# Remodelling a Nanobody Paratope against a DUF6894 Domain

## The surface covered by the binder

The binder sat mainly on one face of a target helix, a surface that mixes acidic residues with small and greasy ones and carries a single prominent arginine. Neighbouring strands and loops completed the site, adding a hydrophobic patch on one side and further acidic residues on the other. The target was a DUF6894 domain-containing protein from Rhizobiaceae, and the sequence used may be one domain of a longer protein. The binder was a nanobody, a single antibody domain that reaches its target mostly through three loops, CDR1 to CDR3. Every structure and outcome below was computed, not measured: a structure prediction model's score for the interface, and no binding assay, decided how each variant was judged.

Target sequence: MTRYFFHICSRAERIEDREGADFNTLNAALDDARLAAREILAEDVRKGQVDETRMFEIVDESGRLVARMPFSDAIN

Starting nanobody sequence: QVQLQESGGGLVQAGGSLRLSCAASGNISSISGMGWYRQAPGKEREFVAGIDRLGGLYADSVKGRFTISRDNAKNTVYLQMNSLKPEDTAVYYCAARRNYGIQKYWGQGTQVTVSS

Backbone model:
């Protein structure tokens, strides 16, 4: 189990995930991030607010950036 | 605040079927997607299935056997579990994803036990 933090980043801002979540593997964390991004994009479309620059920056417990996942990648 | 109430768990023989339900109440506008996770004794909680406006998603271990569906009028999601195996034995948790982020509301869980 490794704790990962899922920061939401865009051109304008960074929203930090202070709580994090535990996953067995990075791939499991990426799968959950993909689900979250799909839901955020669907809400953005409903509200007429789409920011193409938004992504997850996924950081491990040591503070190391281990992945970036643009929200647009979640819909493929 | 959102409350999630699971039902439909129980004991079943291998090869059998169960249907789980999860009804959401409270501030429904604060959630975007719903799904199911499970945790077997001594194991970590794992994703099973989820449903959002873009459709359903499934873990590889349950594809072809489990089907998730949603009744928007009742704010309820269902998990139809067919061809059950002893490996499916776990506590099944309903989850609702909060808008904008990774965080979720969780139900209390319902036990599913598949005997051989």
């Amino acid at each position: 189990m490794t704790r990962y933090f899922f920061h939401i980043c865009s051109r304008a801002e960074r929203i930090e995930d202070r709580e994090g979540a535990d996953f067995n593997t990075l791939n499991a964390a990426l799968d959950d991030a993909r689900l979250a991004a799909r839901e955020i994009l669907a809400e953005d479309v409903r509200k007429g607010q789409v920011d193409e620059t938004r992504m997850f920056e996924i950081v491990d417990e040591s503070g190391r950036l281990v992945a970036r996942m643009p929200f647009s990648d979640a819909i493929n | 605040q959102v409350q999630l109430q699971e039902s439909g768990g129980g004991l079943v023989q291998a090869g059998g079927s169960l249907r789980l339900s999860c009804a959401a109440s409270g501030n429904i506008s604060s959630i975007s997607g719903m799904g199911w996770y499970r945790q077997a004794p001594g194991k970590e909680r794992e994703f099973v299935a989820g449903i959002d406006r873009l459709g359903g998603l499934y873990a590889d271990s349950v594809k072809g056997r489990f089907t998730i569906s949603r009744d928007n009028a009742k704010n309820t999601v269902y998990l139809q579990m067919n061809s059950l195996k002893p490996e499916d034995t776990a506590v099944y948790y309903c989850a609702a994803r909060r808008n904008y982020g990774i965080q979720k509301y969780w139900g209390q869980g319902t036990q599913v036990t598949v005997s051989s």

Residues are numbered sequentially along each chain, not by an antibody scheme.

In the starting model, R97 in CDR3 lay at the centre of the interface, forming salt bridges with target D32 and E39 and packing on L35, A36 and E39. K104 also paired with target D32, while D52 in CDR2 formed a salt bridge with target R38. L54 and L57 in CDR2 packed on that same arginine. I102 packed on target F6 and D32, Q103 hydrogen-bonded to D17, and Y100 hydrogen-bonded to K47. From the framework, Y37 hydrogen-bonded to target D32, and F47 packed on L35. Mutations were tried on the best design so far, the incumbent, and a variant replaced it only if it was predicted to be better.

## Step 1: S32N

Model output for S to N at position 32: strongly impaired binding to the target. The starting design remained the incumbent. S32, in CDR1, had hydrogen-bonded to target E39, but with asparagine the model no longer settled on a reliable placement of the binder. Both side chains are small and polar, so the contacts do not explain so large a predicted loss.

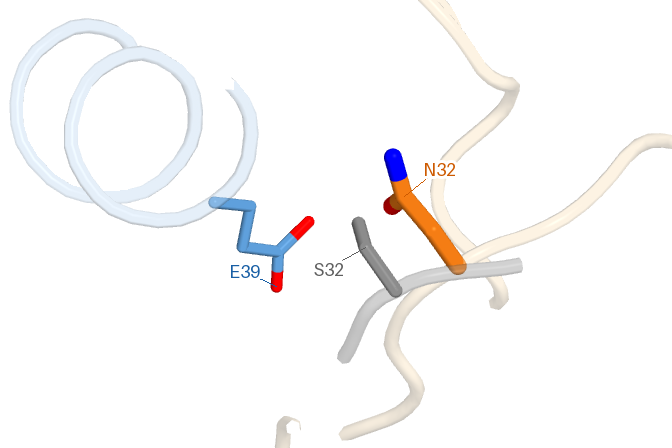
Close-up of S32N on the binder, with the old side chain in gray, the new one in orange and target residue E39 in blue. These views use one predicted model apiece and draw its polar contacts as dashes; some don't hold up in repeat predictions, and the text doesn't count them.

## Step 2: G33N, R53H and Y100W

The combined G33N, R53H and Y100W substitution was predicted to reduce affinity for the target greatly, and the incumbent was kept. G33 in CDR1 had made only marginal contact with target E39. R53 in CDR2 had packed on target R46 despite their like charges, and Y100 in CDR3 had hydrogen-bonded to K47. No dependable pose was returned for the triple variant. Tryptophan lacks tyrosine's hydroxyl, which may have cost the K47 contact, but the three mutations cannot be separated.

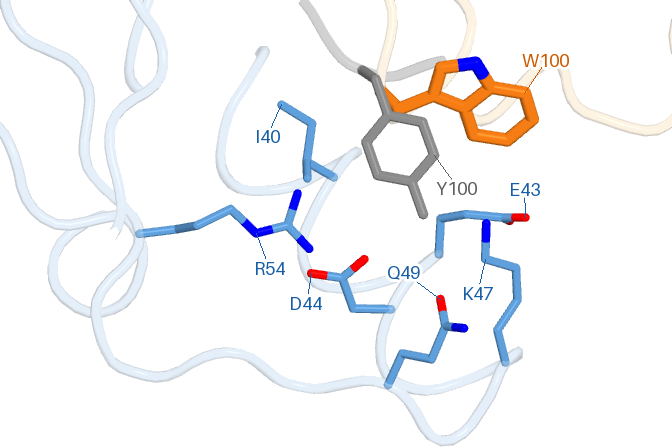
Close-up of Y100W, laid onto the earlier design's pose, with target residues I40, E43, D44, K47, Q49 and R54.

## Step 3: L54V

The variant with L to V at position 54 was set against the incumbent, and its predicted binding to the target was found to be far inferior. The incumbent stood. L54, in CDR2, had packed on target R38, and the valine variant had no trustworthy predicted interface. Valine is also hydrophobic but shorter, so it may have covered the arginine less well.

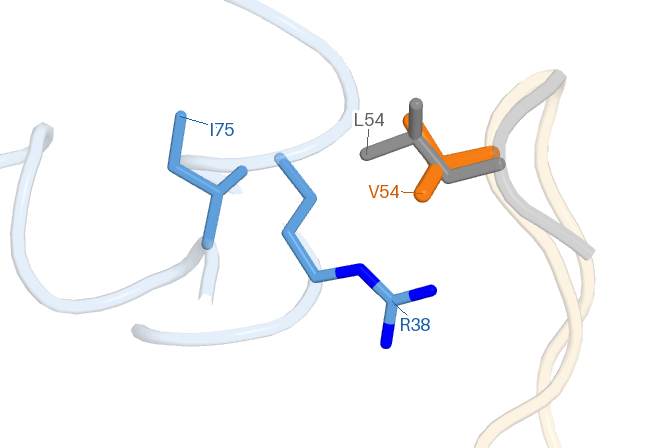
Close-up of L54V on the binder, with target residues R38 and I75.

## Step 4: R97N

Model output for R to N at position 97: binding to the target impaired by a wide margin. The design carried forward did not change. In CDR3, R97 had bridged target D32 and E39 while packing on L35, A36 and E39; the asparagine variant could not be placed with confidence. Asparagine is polar but uncharged, and the likely cost was the loss of a positive charge between two acidic residues.

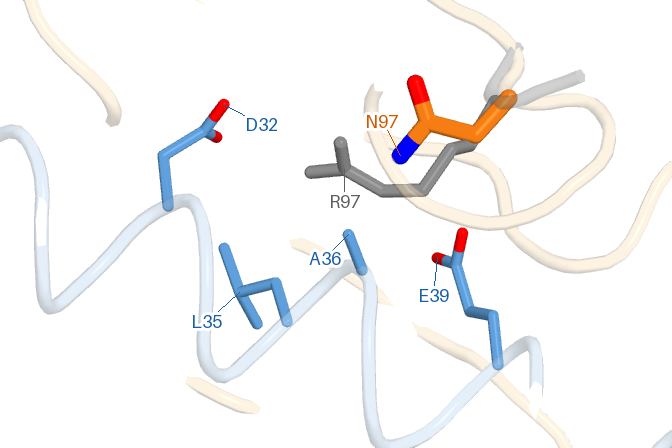
Close-up of R97N, laid onto the earlier design's pose, with target residues D32, L35, A36 and E39.

## Step 5: L54F

The L54F substitution was predicted to reduce affinity for the target, a clear loss though not an extreme one. The incumbent was retained. The leucine's packing on target R38 was again the contact at stake, and the phenylalanine variant gave no firm binding pose. Phenylalanine keeps the hydrophobic character but is bulkier and aromatic, which may have suited this spot less well than leucine.

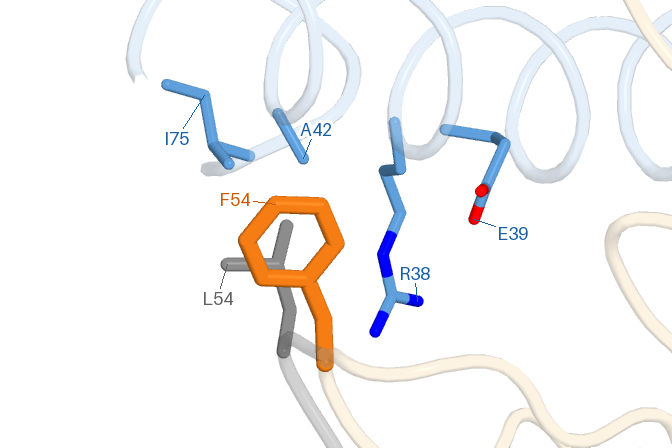
Close-up of L54F on the binder, with target residues R38, E39, A42 and I75.

## Step 6: G55E, R97H and I102F

The variant carrying G55E, R97H and I102F was set against the incumbent, and its predicted binding to the target was found to be much inferior. The incumbent was unchanged. G55 in CDR2 had only grazed target R38, R97 had held its salt bridges with D32 and E39, and I102 in CDR3 had packed on F6 and D32. The model offered no convincing arrangement for the new side chains. Histidine is mostly neutral near physiological pH, so weaker pairing with the two acids is a plausible contributor, although the step does not isolate it.

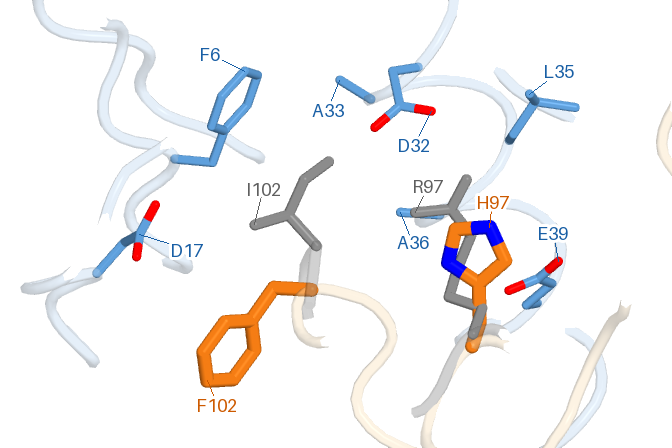
Close-up of I102F and R97H, laid onto the earlier design's pose, with target residues F6, D17, D32, A33, L35, A36 and E39.

## Step 7: R97L

Model output for R to L at position 97: heavily impaired binding to the target. The incumbent kept its arginine. That residue had combined salt bridges to target D32 and E39 with packing on L35, A36 and E39. Leucine could in principle have kept some hydrophobic packing, yet no stable interface was predicted. As with asparagine at this position, the missing positive charge is the simplest explanation.

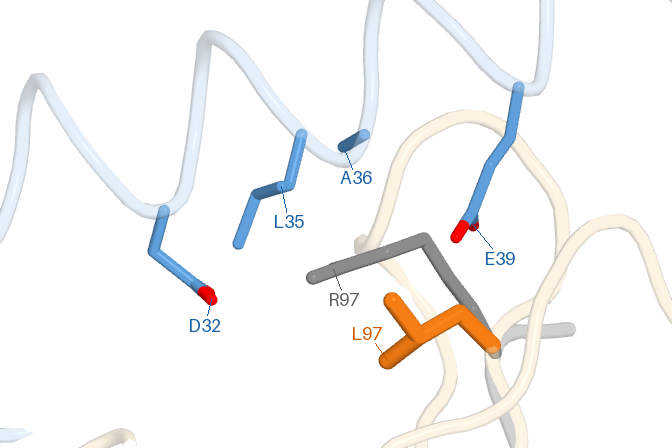
Close-up of R97L, laid onto the earlier design's pose, with target residues D32, L35, A36 and E39.

## Step 8: G33V, L57W and Y100R

The joint G33V, L57W and Y100R substitution was predicted to lower affinity for the target severely, leaving the incumbent in place. G33 had made slight contact with target E39, L57 in CDR2 had packed on R38, and Y100 had hydrogen-bonded to K47. The altered binder had no reliable pose. Arginine at position 100 would have brought a positive charge towards the lysine, a likely source of repulsion, but the other two mutations may have contributed as much or more.

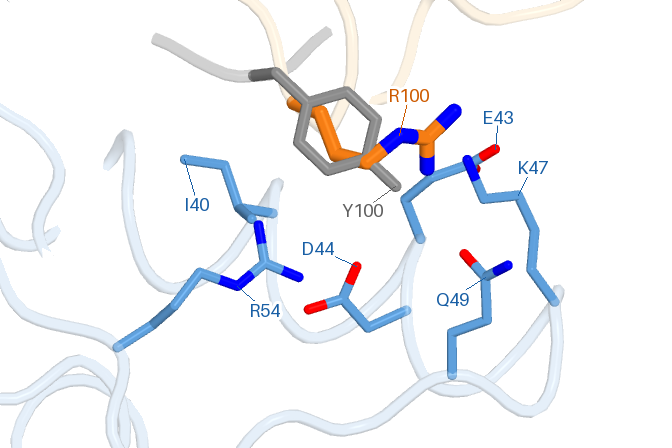
Close-up of Y100R, laid onto the earlier design's pose, with target residues I40, E43, D44, K47, Q49 and R54.

## Step 9: L54Y

The variant with L to Y at position 54 was set against the incumbent, and its predicted binding to the target was found to be far weaker. Leucine therefore stayed in the incumbent. It had packed on target R38, whereas the tyrosine variant produced no well-defined interface. Tyrosine adds both bulk and a polar hydroxyl, either of which may have fitted poorly where an aliphatic side chain had been.

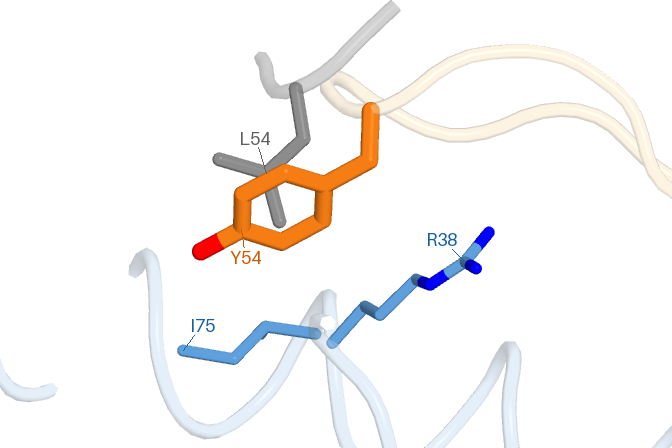
Close-up of L54Y on the binder, with target residues R38 and I75.

## Step 10: G33S, Y100F and Q103M

Model output for G33S, Y100F and Q103M together: profoundly impaired binding to the target. The incumbent was not replaced. Y100 had hydrogen-bonded to target K47, and Q103, also in CDR3, had hydrogen-bonded to D17 and packed on E19; G33 had contributed little beyond a light touch on E39. The model found no secure placement for the variant. Phenylalanine and methionine cannot make the side-chain hydrogen bonds of the residues they replaced, which may account for part of the loss.

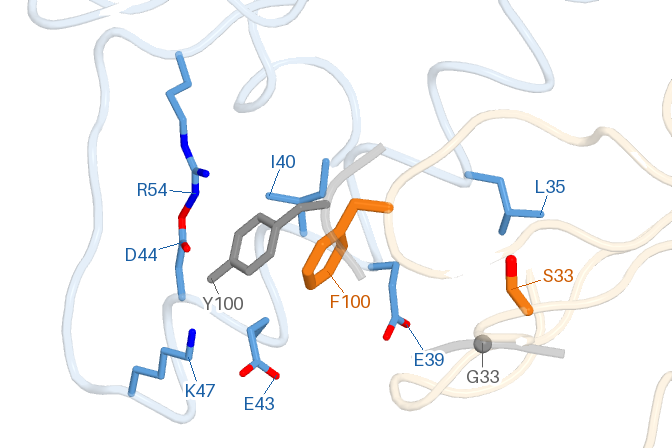
Close-up of Y100F and G33S on the binder, with target residues L35, E39, I40, E43, D44, K47 and R54.

## Step 11: L54H, G101T and Q103D

The L54H, G101T and Q103D substitution, taken as a whole, was predicted to reduce affinity for the target drastically. The same incumbent went forward. L54 had packed on target R38, G101 in CDR3 had lightly touched I8, A36 and I40, and Q103 had reached D17 and E19. The variant was left without a credible pose. Aspartate at position 103 would have placed a negative charge beside two acidic target residues, a probable penalty, though its share of the result is unknown.

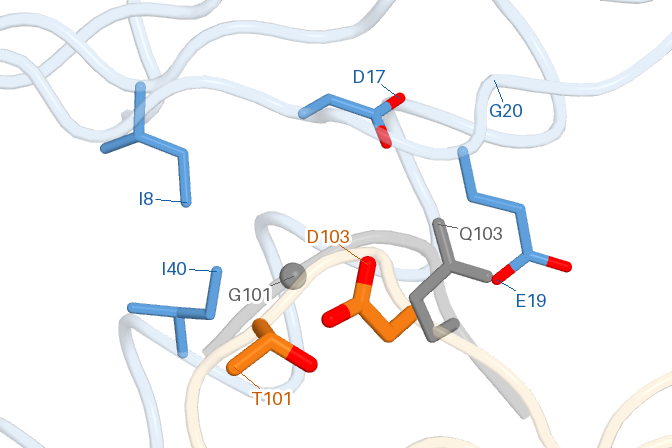
Close-up of Q103D and G101T on the binder, with target residues I8, D17, E19, G20 and I40.

## Step 12: S32K

The variant with S to K at position 32 was set against the incumbent, and its predicted binding to the target was found to be greatly inferior. Serine was retained. It had hydrogen-bonded to target E39, and the lysine variant yielded no consistent binding mode. A positive charge near a glutamate might have been expected to help, so the contacts leave this result unexplained.

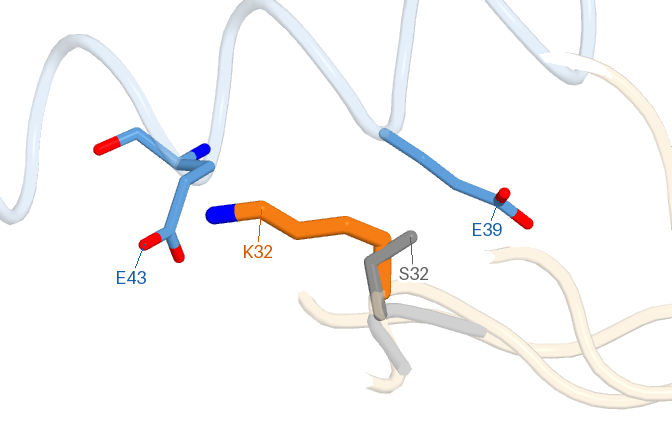
Close-up of S32K, laid onto the earlier design's pose, with target residues E39 and E43.

## Step 13: I102L

Model output for I to L at position 102: markedly impaired binding to the target. The incumbent remained as before. I102, in CDR3, had packed on target F6 and D32, and no confident interface was recovered with leucine. The two side chains are equally hydrophobic in broad terms and differ mainly in shape, so the contacts alone do not account for the size of the loss.

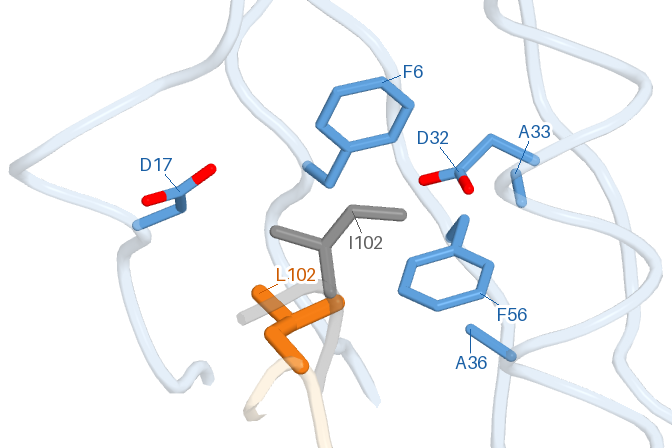
Close-up of I102L on the binder, with target residues F6, D17, D32, A33, A36 and F56.

## Step 14: R53G

The R53G substitution was predicted to enhance affinity for the target by a large margin, and the variant became the new incumbent. R53, in CDR2, had packed on target R46 with two positive charges close together. G53 made only slight contact with target A42, and elsewhere the binder's R97 no longer packed on L35. Relief of the repulsion between the two arginines is the likeliest reason for the gain.

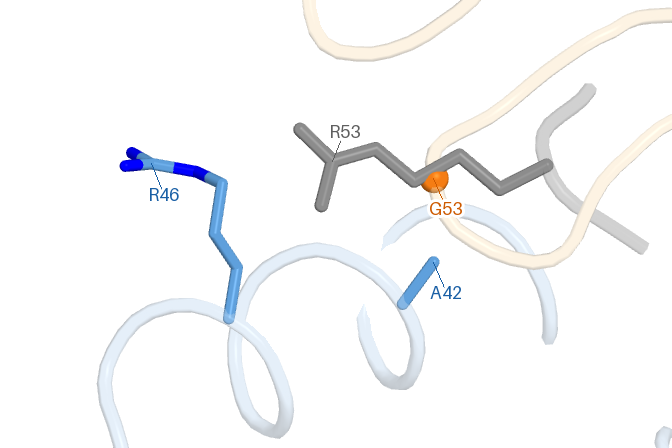
Close-up of R53G on the binder, with target residues A42 and R46.

## Step 15: L57F, G101S and Q103G

The variant combining L57F, G101S and Q103G was set against the R53G incumbent, and its predicted binding to the target was found to be indistinguishable. It was not carried forward. F57 packed on target L35, R38 and E39, where leucine had packed on R38 alone, and S101 kept the glycine's faint contacts. G103 lost the hydrogen bonds to D17 and the backbone of G20, along with the packing on E19. Elsewhere, Y100 gained a hydrogen bond to target D44 and packed on it, while L54 no longer packed on R38. The gains and losses may have offset one another.

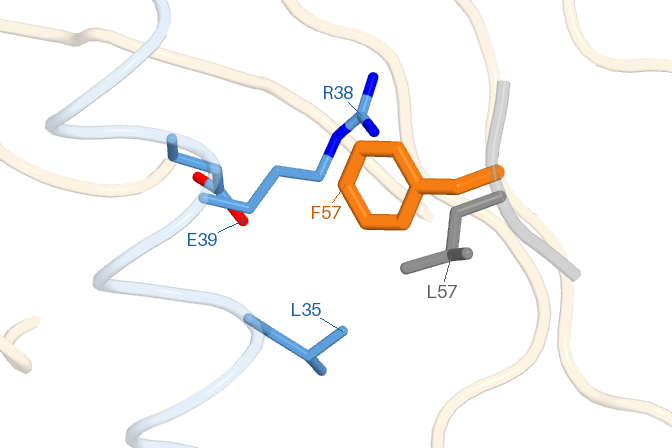
Close-up of L57F on the binder, with target residues L35, R38 and E39.

## Step 16: S32N, L57I and Y100L

Model output for S32N, L57I and Y100L together: greatly improved binding to the target. The triple variant became the incumbent. In the R53G design, S32 had only brushed target E39; N32 packed on that residue and hydrogen-bonded to its backbone. I57 packed on target L35 as well as R38. L100 gave up the tyrosine's packing on I40 and hydrogen bond to K47, keeping only light contact with I8, I40 and R54. The new contacts at positions 32 and 57 may have outweighed that loss, but the mutations were not tested separately in this background. S32N alone had fared badly in the starting design, so its effect may depend on its surroundings.

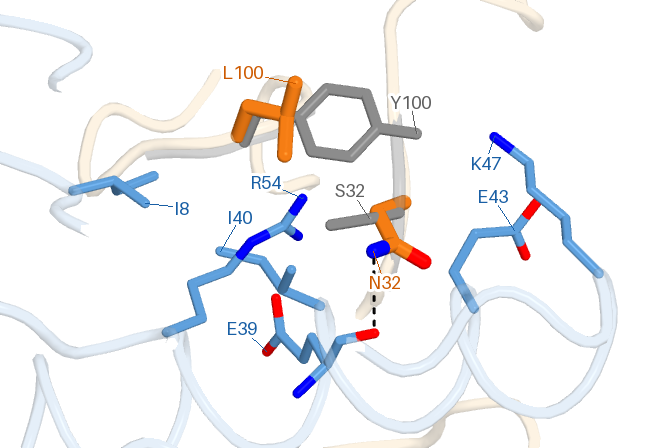
Close-up of Y100L and S32N on the binder, with target residues I8, E39, I40, E43, K47 and R54.

## Step 17: R98H

The R98H substitution was predicted to diminish affinity for the target very substantially, and the incumbent from the previous step was kept. R98, in CDR3, had formed a salt bridge with target E19, but the histidine variant had no assured pose. Because histidine is mostly neutral near physiological pH, a weakened attraction to the glutamate is the probable cause.

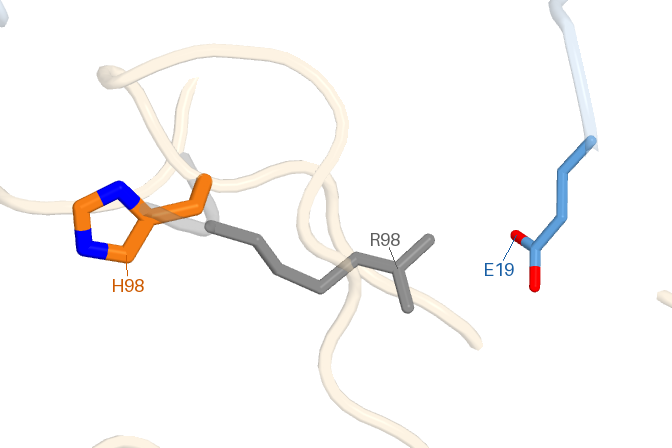
Close-up of R98H on the binder, with target residue E19.

## The best design

The best design overall was the variant from step 16, which combined R53G with S32N, L57I and Y100L. It was predicted to bind far better than the starting nanobody.

Final nanobody sequence: QVQLQESGGGLVQAGGSLRLSCAASGNISSINGMGWYRQAPGKEREFVAGIDGLGGIYADSVKGRFTISRDNAKNTVYLQMNSLKPEDTAVYYCAARRNLGIQKYWGQGTQVTVSS

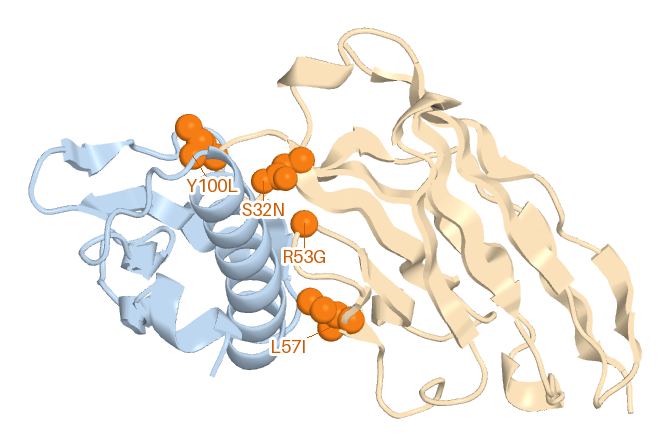
The whole final complex, with the target in pale blue, the binder in pale orange and the side chains that differ from the start as orange spheres.

## What this target wants from a binder

The predictions favored positive charge in CDR3 opposite the target's acidic residues. Position 97 carried the clearest requirement: arginine paired with D32 and E39, and neither a polar nor a greasy neutral replacement sufficed on its own. Arginine at position 98 was likewise favored over histidine opposite E19. K104 and D52 formed salt bridges with target D32 and R38 respectively, but neither was varied, so their importance is inferred from contacts alone.

Around target R38, the predictions favored aliphatic side chains in CDR2. Leucine at position 54 outperformed valine, phenylalanine and tyrosine in single mutations. Position 57 was more permissive: isoleucine appeared in the best design and phenylalanine in a variant of equal standing, though both arrived with other mutations. Isoleucine at position 102, against F6 and D32, was favored over leucine for reasons the contacts do not reveal.

Position 53 favored a small, neutral glycine over an arginine facing target R46, which argues against positive charge there. Asparagine at position 32 and leucine at position 100 belonged to the best design, but their separate contributions remain unknown, and asparagine was unfavorable when tried alone in the starting design. At position 103, glutamine made useful-looking contacts with D17, E19 and G20, yet a combination containing glycine held level, so it may not be essential. Acidic side chains near D17 and E19 are best avoided on grounds of charge, although the one such test was confounded by its companion mutations.